# Mutating a nanobody against a WGR domain-containing protein

Our target is a WGR domain-containing protein from Methylobacterium tardum.

Target sequence: MQSQCVTYRVLERLDGRFDIEVTGTNGFTVQREGFTSVTEADAALRDLRAALSIRRWHLVPQGGPALA

Starting nanobody, numbered sequentially: QVQLVESGGGLVQAGGSLRLSCAASGRTSSDYAMGWFRQAPGKEREFVAAIRLSDGTTYYADSVKGRFTISRDNAKNTVYLQMNSLKPEDTAVYYCAAAWLRASTYRHELPYLYWGQGTQVTVSS

Folding the sequences together gives this model.
């Protein structure tokens, strides 16, 4: 079983809400939508990172630090 | 937090039927889909079936189409997998999973954050 990296970004909608977008190694993309603040989205990202790490998936920001 | 508890597994002869249940507790209204995956010894976990909770759209692996049916309780906290015409190759631990993330398809593992402990299904020839 190998560790994998998945990337995320936080997108601001026209109505001022925020969405989390996560992209897998094959380009498959999933979303959680409608956060009312960046603080709420950041809290959800912490929970998401923890849940994914149990499955050996490492959540990293899109365009963040280079990964080996 | 969402907790998932599977039940209904067991030993059955080839050609027989079983019905698996998955009870979800916690914040199930935030889930986009519920699904079933299975893992046989020495193999990778594979997708079996899923149901999108918003509209009831179902998804099936090719290997189970026509034999398995996924459905949900009207209360939206329980999903079922009716397994008919069982074959020895269906022997596996079956896991229920809940998708916290929205996806274009629920056949991939990525949208599923919450997983049950699994229930054993054994199909004897």
């Amino acid at each position: 079983m190998q560790s994998q990296c998945v990337t995320y970004r936080v997108l601001e909608r026209l109505d001022g809400r925020f969405d989390i977008e996560v992209t897998g190694t094959n380009g498959f993309t999933v979303q959680r939508e409608g956060f009312t603040s960046v603080t709420e989205a950041d809290a959800a990202l912490r929970d998401l990172r923890a849940a994914l790490s149990i499955r050996r998936w490492h959540l990293v920001p899109q365009g963040g630090p280079a990964l080996a | 937090q969402v907790q998932l508890v599977e039940s209904g597994g067991g030993l059955v002869q080839a050609g027989g039927s079983l019905r698996l249940s998955c009870a979800a507790s916690g914040r199930t209204s935030s889930d986009y889909a519920m699904g079933w995956f299975r893992q046989a010894p020495g193999k990778e976990r594979e997708f079996v079936a899923a149901i999108r909770l918003s509209d009831g759209t179902t998804y099936y692996a090719d290997s189970v189409k026509g034999r398995f049916t996924i459905s949900r309780d009207n209360a939206k906290n329980t999903v079922y997998l009716q397994m008919n015409s069982l074959k020895p190759e269906d022997t596996a631990v079956y896991y229920c999973a809940a998708a916290w993330l929205r996806a274009s398809t629920y056949r991939h593992e990525l949208p599923y954050l919450y997983w049950g402990q699994g229930t054993q299904v054994t199909v004897s020839s």

Every structure and outcome we discuss is a computed prediction about the interface, not a measurement.

## 1. S30M

We begin in the binder's CDR1 with S30M, where the serine has a backbone hydrogen bond to target R32. The calculation is essentially indifferent, so the starting design remains our incumbent, the best so far. Methionine finds no stable partner, which suggests that the bond is dispensable here.

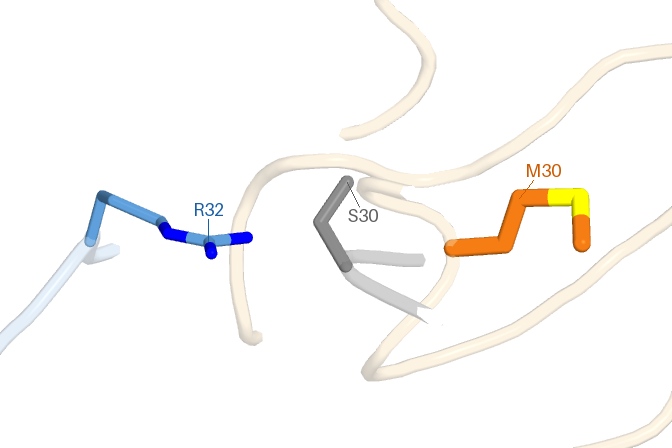
S30M beside target R32, with the old side chain gray, the new one orange and the target blue. Each close-up shows one of several predicted models, with close polar atoms joined by dashes; some don't hold up in repeat predictions, and the text doesn't count them.

## 2. Y32S+R102N+T105I

Binder Y32 grazes target Q31, R32 and E33. In CDR3, R102 hydrogen-bonds to target Q31 and forms a salt bridge with E33, while binder T105 rests on target F28. Mutating all three is strongly disfavored by the calculation. The model cannot place this mutant reliably, and we cannot single out a culprit.

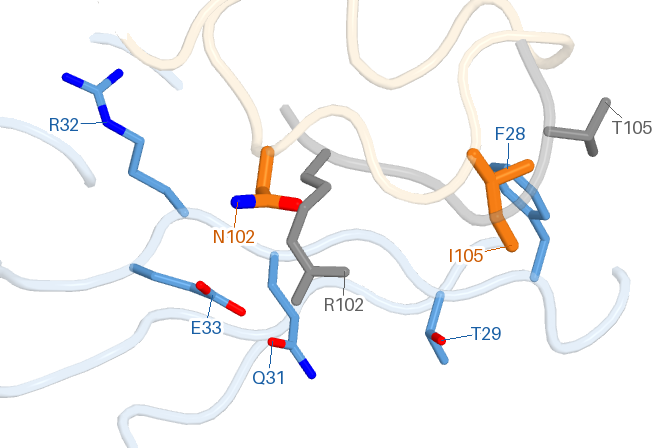
R102N and T105I near target F28, T29, Q31, R32 and E33.

## 3. R102S

Now take binder R102 alone, with its hold on target Q31 and E33, and make it serine. Predicted binding is about unchanged, and the incumbent stays. The salt bridge goes, but serine still hydrogen-bonds to target Q31, including backbone to backbone. That pairing with a target strand may matter more than the charge.

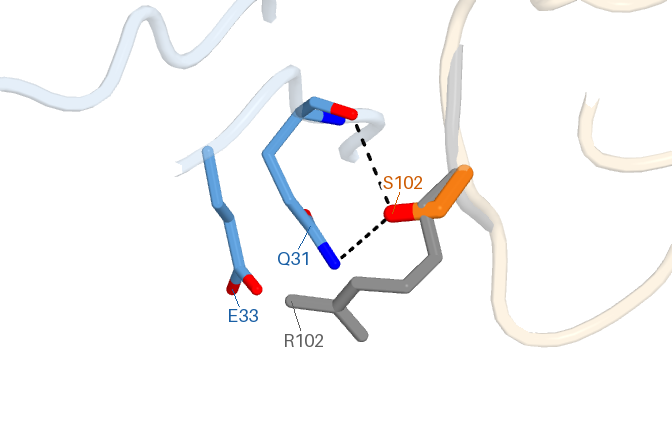
R102S with target Q31 and E33.

## 4. L113A

Binder L113 leans on L48 and A51 in the target's helix. Trimming it to alanine is computed to be favorable, and this mutant becomes the incumbent. Alanine only brushes those residues, while binder L110 gains target V6. Perhaps the smaller side chain lets the loop settle better.

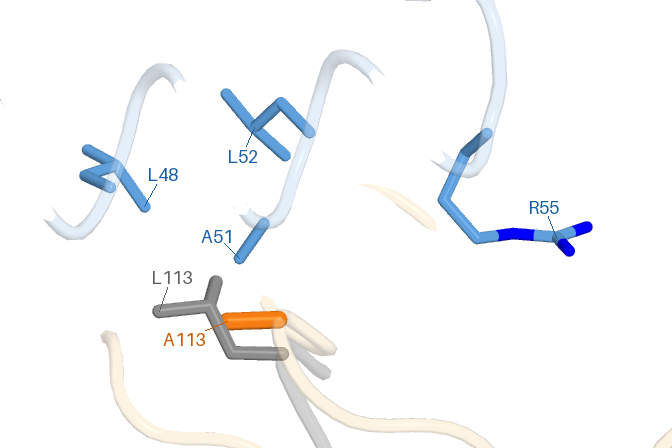
L113A facing target L48, A51, L52 and R55.

## 5. S30M+E109F

In our new incumbent, S30 bonds to target R32, and binder E109 lies against target W57. The double mutant is much less likely to bind, by the model. Methionine loses the bond, and phenylalanine simply keeps the glutamate's partner. Since S30M was neutral earlier, we might suspect E109F, though the background has changed.

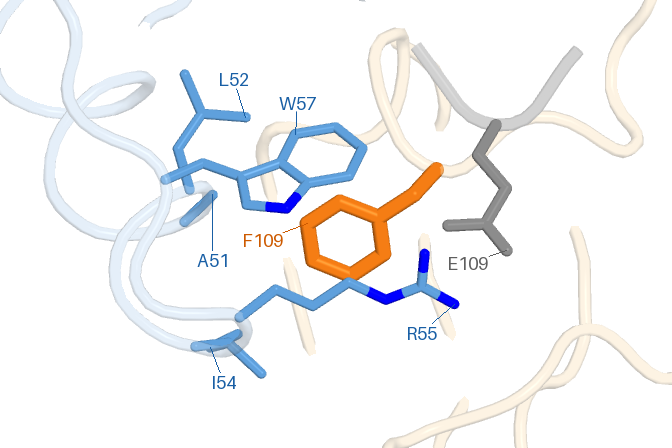
E109F among target A51, L52, I54, R55 and W57.

## 6. T105N+E109F

Suppose we pair E109F with T105N instead, replacing residues that touch target W57 and F28, respectively. This is predicted to weaken binding greatly. Both contacts survive, and binder R45 even loses a close approach to the like-charged target R55. The contacts don't explain the drop.

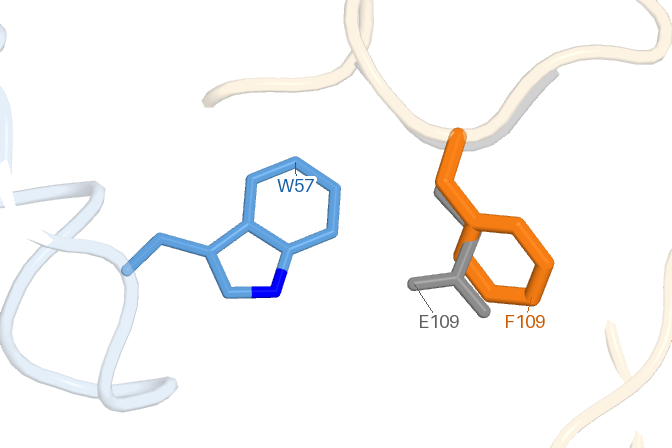
E109F next to target W57.

## 7. L101I

Let's turn to binder L101, which touches V30, Q31 and R32 on a target strand and L48 on the helix. Isoleucine is computed to be highly unfavorable, and no dependable complex emerges. The two are isomers, so shape is the likely issue: isoleucine branches right beside the backbone.

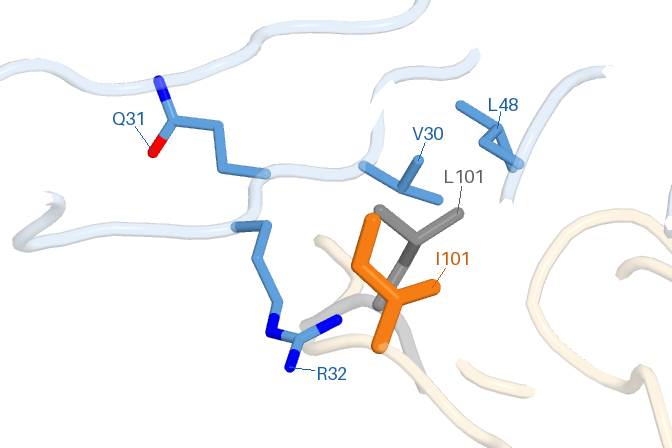
L101I with target V30, Q31, R32 and L48.

## 8. E109T

Back at binder E109, against target W57, we have a shorter, uncharged replacement in threonine. The calculation strongly disfavors it. Although binder A103 picks up target V30, threonine hardly reaches the tryptophan. Lost reach or lost charge could be responsible.

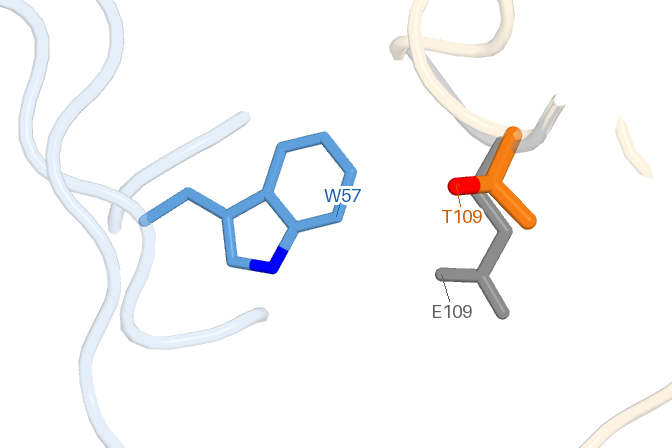
E109T beside target W57.

## 9. L101W

What about tryptophan for binder L101, between the target's strand and L48? The mutant is less likely to bind, by the model. The ring adds target I20 and V22, but the neighboring binder W100 loses target L48. The extra bulk may come at that neighbor's expense in this background.

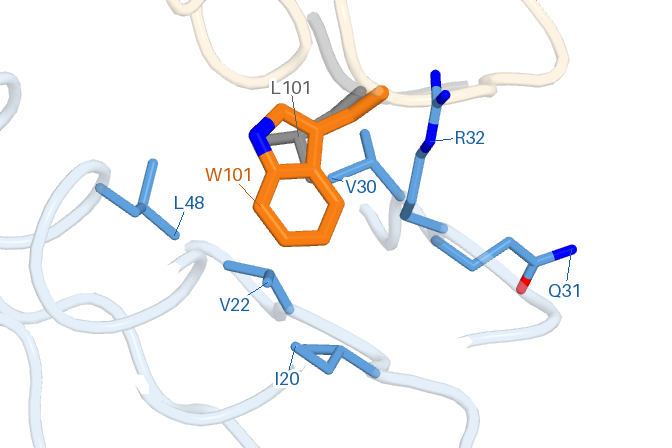
L101W among target I20, V22, V30, Q31, R32 and L48.

## 10. L101T

The same leucine, spanning target V30 to R32 and L48, now becomes threonine. This is predicted to weaken binding sharply. Threonine hydrogen-bonds to the strand's backbone but lets go of target L48, and binder S30 and W100 lose their bonds to target R32. A small, polar, branched residue seems poorly suited to this largely hydrophobic site.

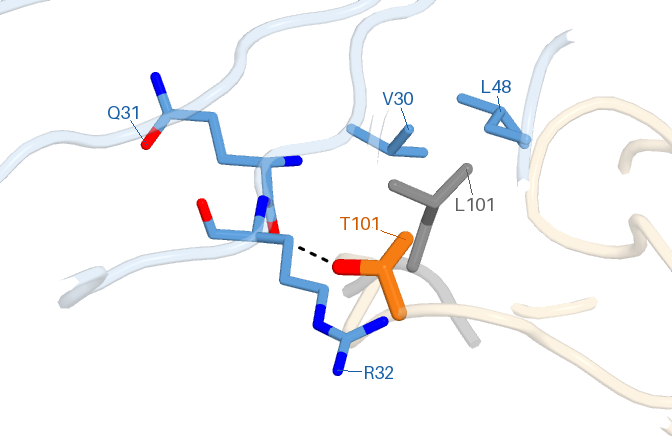
L101T with target V30, Q31, R32 and L48.

## 11. L101W+H108N+E109F

Here three binder residues change: L101 between the target's strand and helix, H108 on target F28, and E109 on target W57. The combination is computed to be very unfavorable. Tryptophan reaches target I20, and phenylalanine shifts to target L52 and R55. But binder W100, A103 and L110 lose target L48, F28 and V6, respectively, which may outweigh those gains.

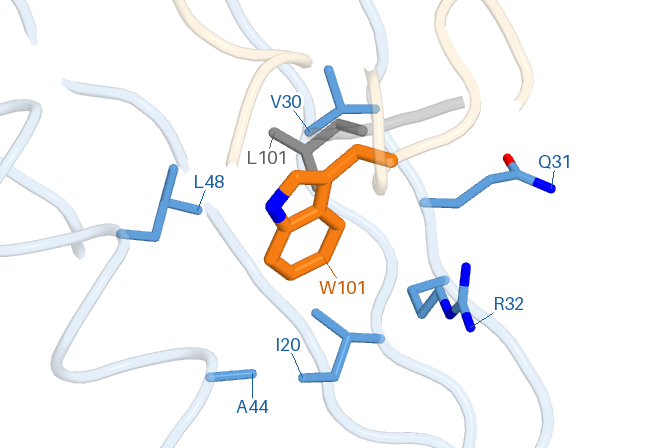
L101W amid target I20, V30, Q31, R32, A44 and L48.

## 12. L101W+E109F

Leave the histidine alone, and mutate just binder L101 and E109, which touch the target's strand, L48 and W57. The mutant is far less likely to bind, by the model, so the previous drop does not require H108N. Phenylalanine meets target R55 and W57, while binder L110 loses W57 and binder W100 loses target L48. The rings may be displacing existing packing.

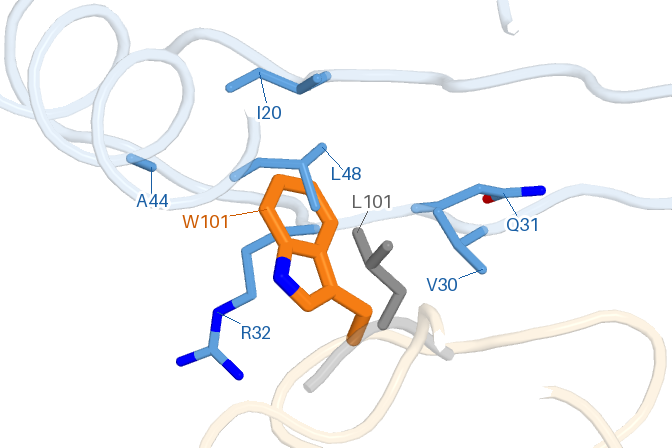
L101W surrounded by target I20, V30, Q31, R32, A44 and L48.

## 13. L101F+L110K+Y114W

Binder L101 bridges the target's strand and helix, and binder Y114 touches target A51. Binder L110 covers target V6, V22, T23, F28, V30 and W57. Replacing all three is heavily disfavored by the calculation, with no trustworthy binding geometry. Lysine's charge on that greasy patch is a plausible cause, but nothing isolates it.

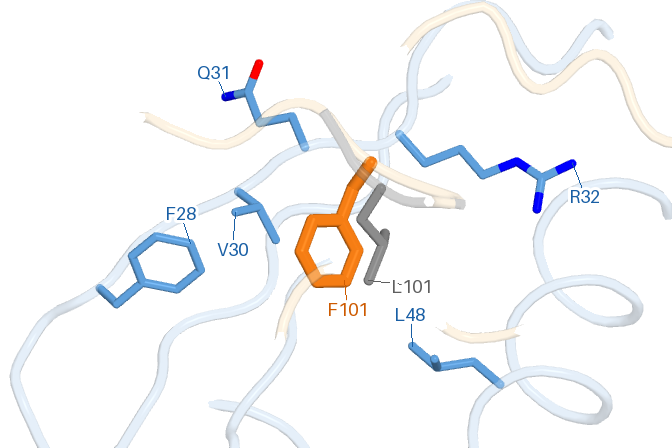
L101F near target F28, V30, Q31, R32 and L48.

## 14. S30M+L101W+E109F

You have met each of these mutations. Binder S30 bonds to target R32, binder L101 sits between strand and helix, and binder E109 touches target W57. Together the mutations are predicted to strengthen binding, and all three join L113A in the incumbent.

Methionine now keeps the backbone bond and also lies along target R32. Tryptophan adds target I20, V22 and A44, while phenylalanine spreads over target L52, I54, R55 and W57. Framework R45 of the binder gains target I54 and a backbone hydrogen bond to R55.

Notice that only S30M separates this from mutant 12, though it was neutral alone. Apparently the mutations cooperate, with methionine helping both rings settle onto hydrophobic surface.

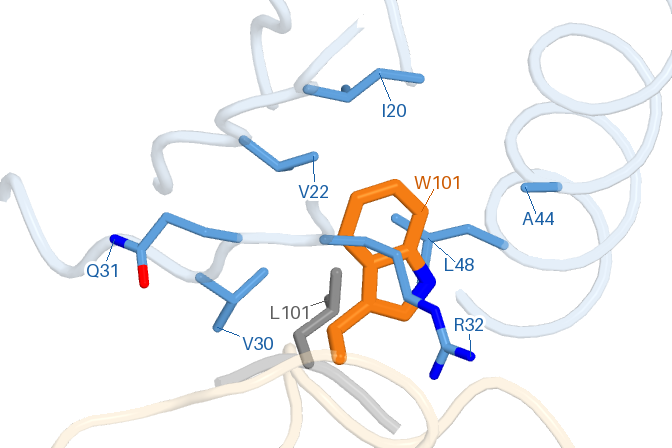
L101W among target I20, V22, V30, Q31, R32, A44 and L48.

## 15. D31L

Binder D31, in CDR1, has no lasting contact with the target. Changing it to leucine is computed to be strongly unfavorable. Leucine finds no partner either, but binder R102 loses a hydrogen bond to target Q31, and binder H108 and L110 lose target W57 and L52, respectively. The effect is presumably indirect.

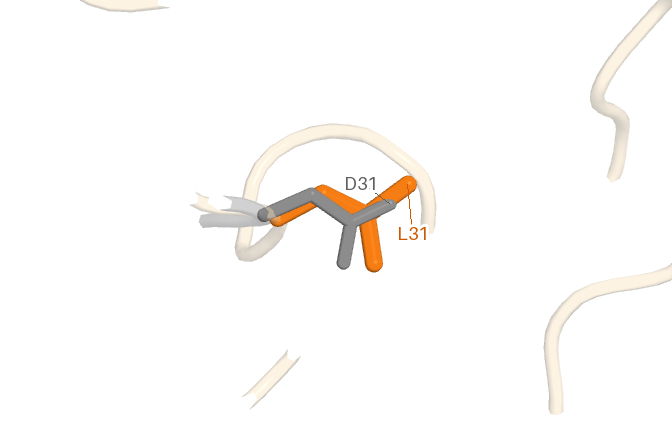
D31L, with no target residue close enough to draw.

## 16. T105V+F109W

Binder T105 rests on target F28, and binder F109 covers target L52, I54, R55 and W57. With valine and tryptophan there, the design is much less likely to bind, by the model. Valine keeps its partner, but both the larger ring and binder R45 lose target I54 and R55. Tryptophan may fit the helix end poorly, though we cannot clear valine.

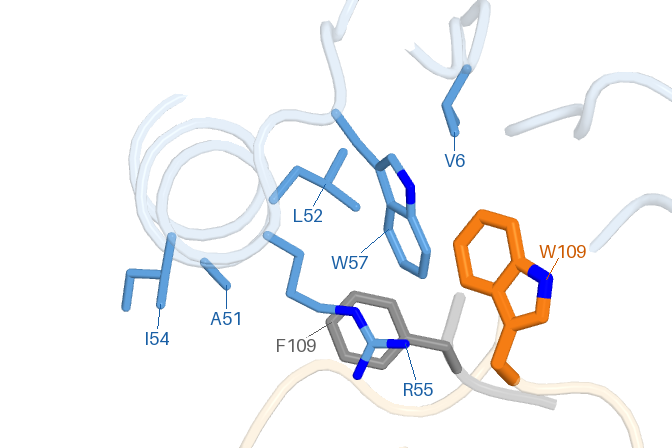
F109W with target V6, A51, L52, I54, R55 and W57.

## 17. D31L+H108N

D31L returns, at a position with no steady partner, alongside H108N, where the histidine touches target F28 and W57. The pair is favored by the calculation and enters the incumbent. Leucine still makes no steady contact, asparagine keeps only target F28, and binder L110 gains target G24. Comparison with mutant 15 shows that H108N makes the difference when L31 is present. The contacts don't say why, especially as binder W100 loses target F35 and A44.

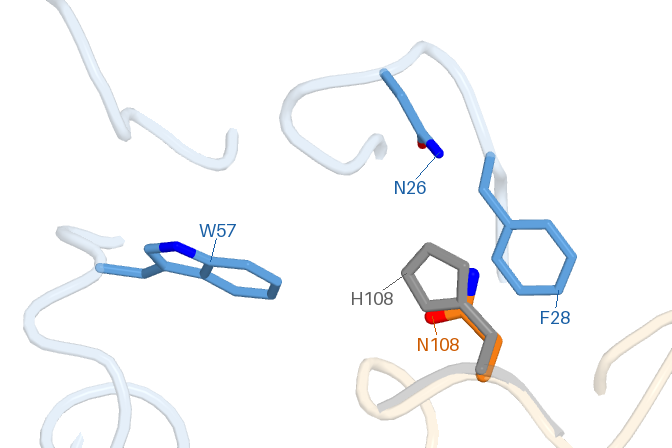
H108N near target N26, F28 and W57.

## 18. S104N+N108E

Both positions face target F28: binder S104 skims it, and binder N108 rests against it. Mutating them is predicted to weaken binding substantially. The new asparagine hydrogen-bonds to the backbone of target G27 and T29, and glutamate retains F28. Yet binder R45 releases target I54 and R55, and binder W101 loses target V22. The new bonds may not repay those losses.

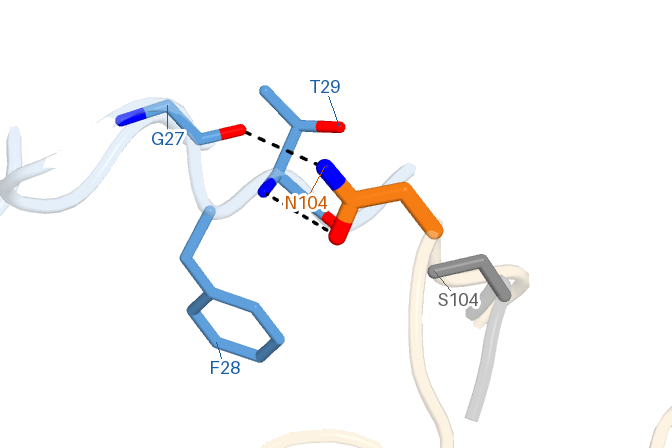
S104N beside target G27, F28 and T29.

## 19. A113D

Binder A113 sits against target L48 and now becomes aspartate. This is computed to be very unfavorable, so the incumbent stays. The model finds no convincing placement, probably because a carboxylate would face a leucine, near the target's negatively charged D47.

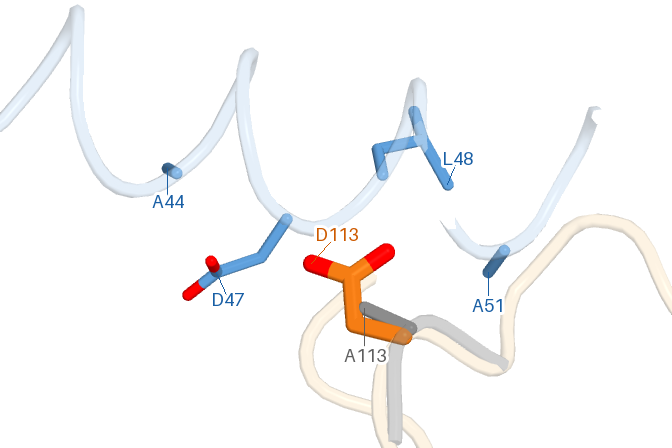
A113D laid onto the incumbent's pose, with target A44, D47, L48 and A51.

## What this target wants

Our best design is mutant 17, carrying S30M+D31L+L101W+H108N+E109F+L113A. By the model, it is far more likely to bind than the start, and its interface is confidently predicted.

Final sequence: QVQLVESGGGLVQAGGSLRLSCAASGRTSMLYAMGWFRQAPGKEREFVAAIRLSDGTTYYADSVKGRFTISRDNAKNTVYLQMNSLKPEDTAVYYCAAAWWRASTYRNFLPYAYWGQGTQVTVSS

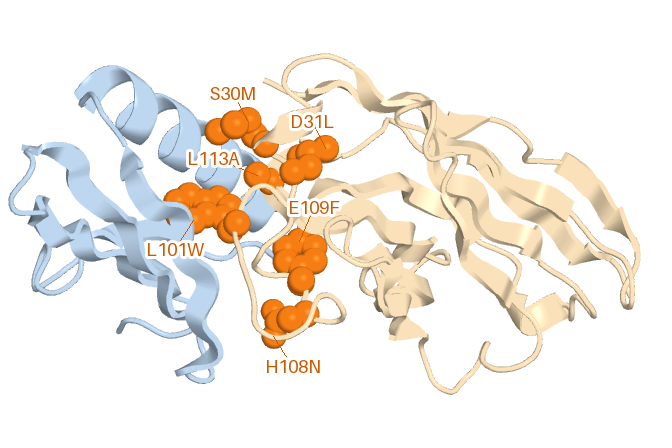
The final complex, with the target pale blue, the binder pale orange and the mutated side chains as orange spheres.

So what should you take home? The predictions favor a hydrophobic CDR3 spanning the target's strands and helix. Binder W101 fills the space between them, binder L110 covers the patch around target V22 and F28, and binder F109 meets the helix end. The new rings at 101 and 109 are favored only together and with binder M30, which joins W100 in holding target R32.

Around that core, the favored designs keep backbone hydrogen bonds from binder 102 to target Q31, where serine serves about as well as arginine in the starting design, and from binder R45 to target R55. The calculation prefers a small, nonpolar residue at binder 113, and asparagine at 108 alongside leucine at 31.

On the binder, the predictions argue against isoleucine or threonine at 101, threonine at 109 and aspartate at 113, and less certainly against lysine at 110 or tryptophan at 109. Above all, they favor particular combinations: a mutation that is disfavored alone can still belong in the best design.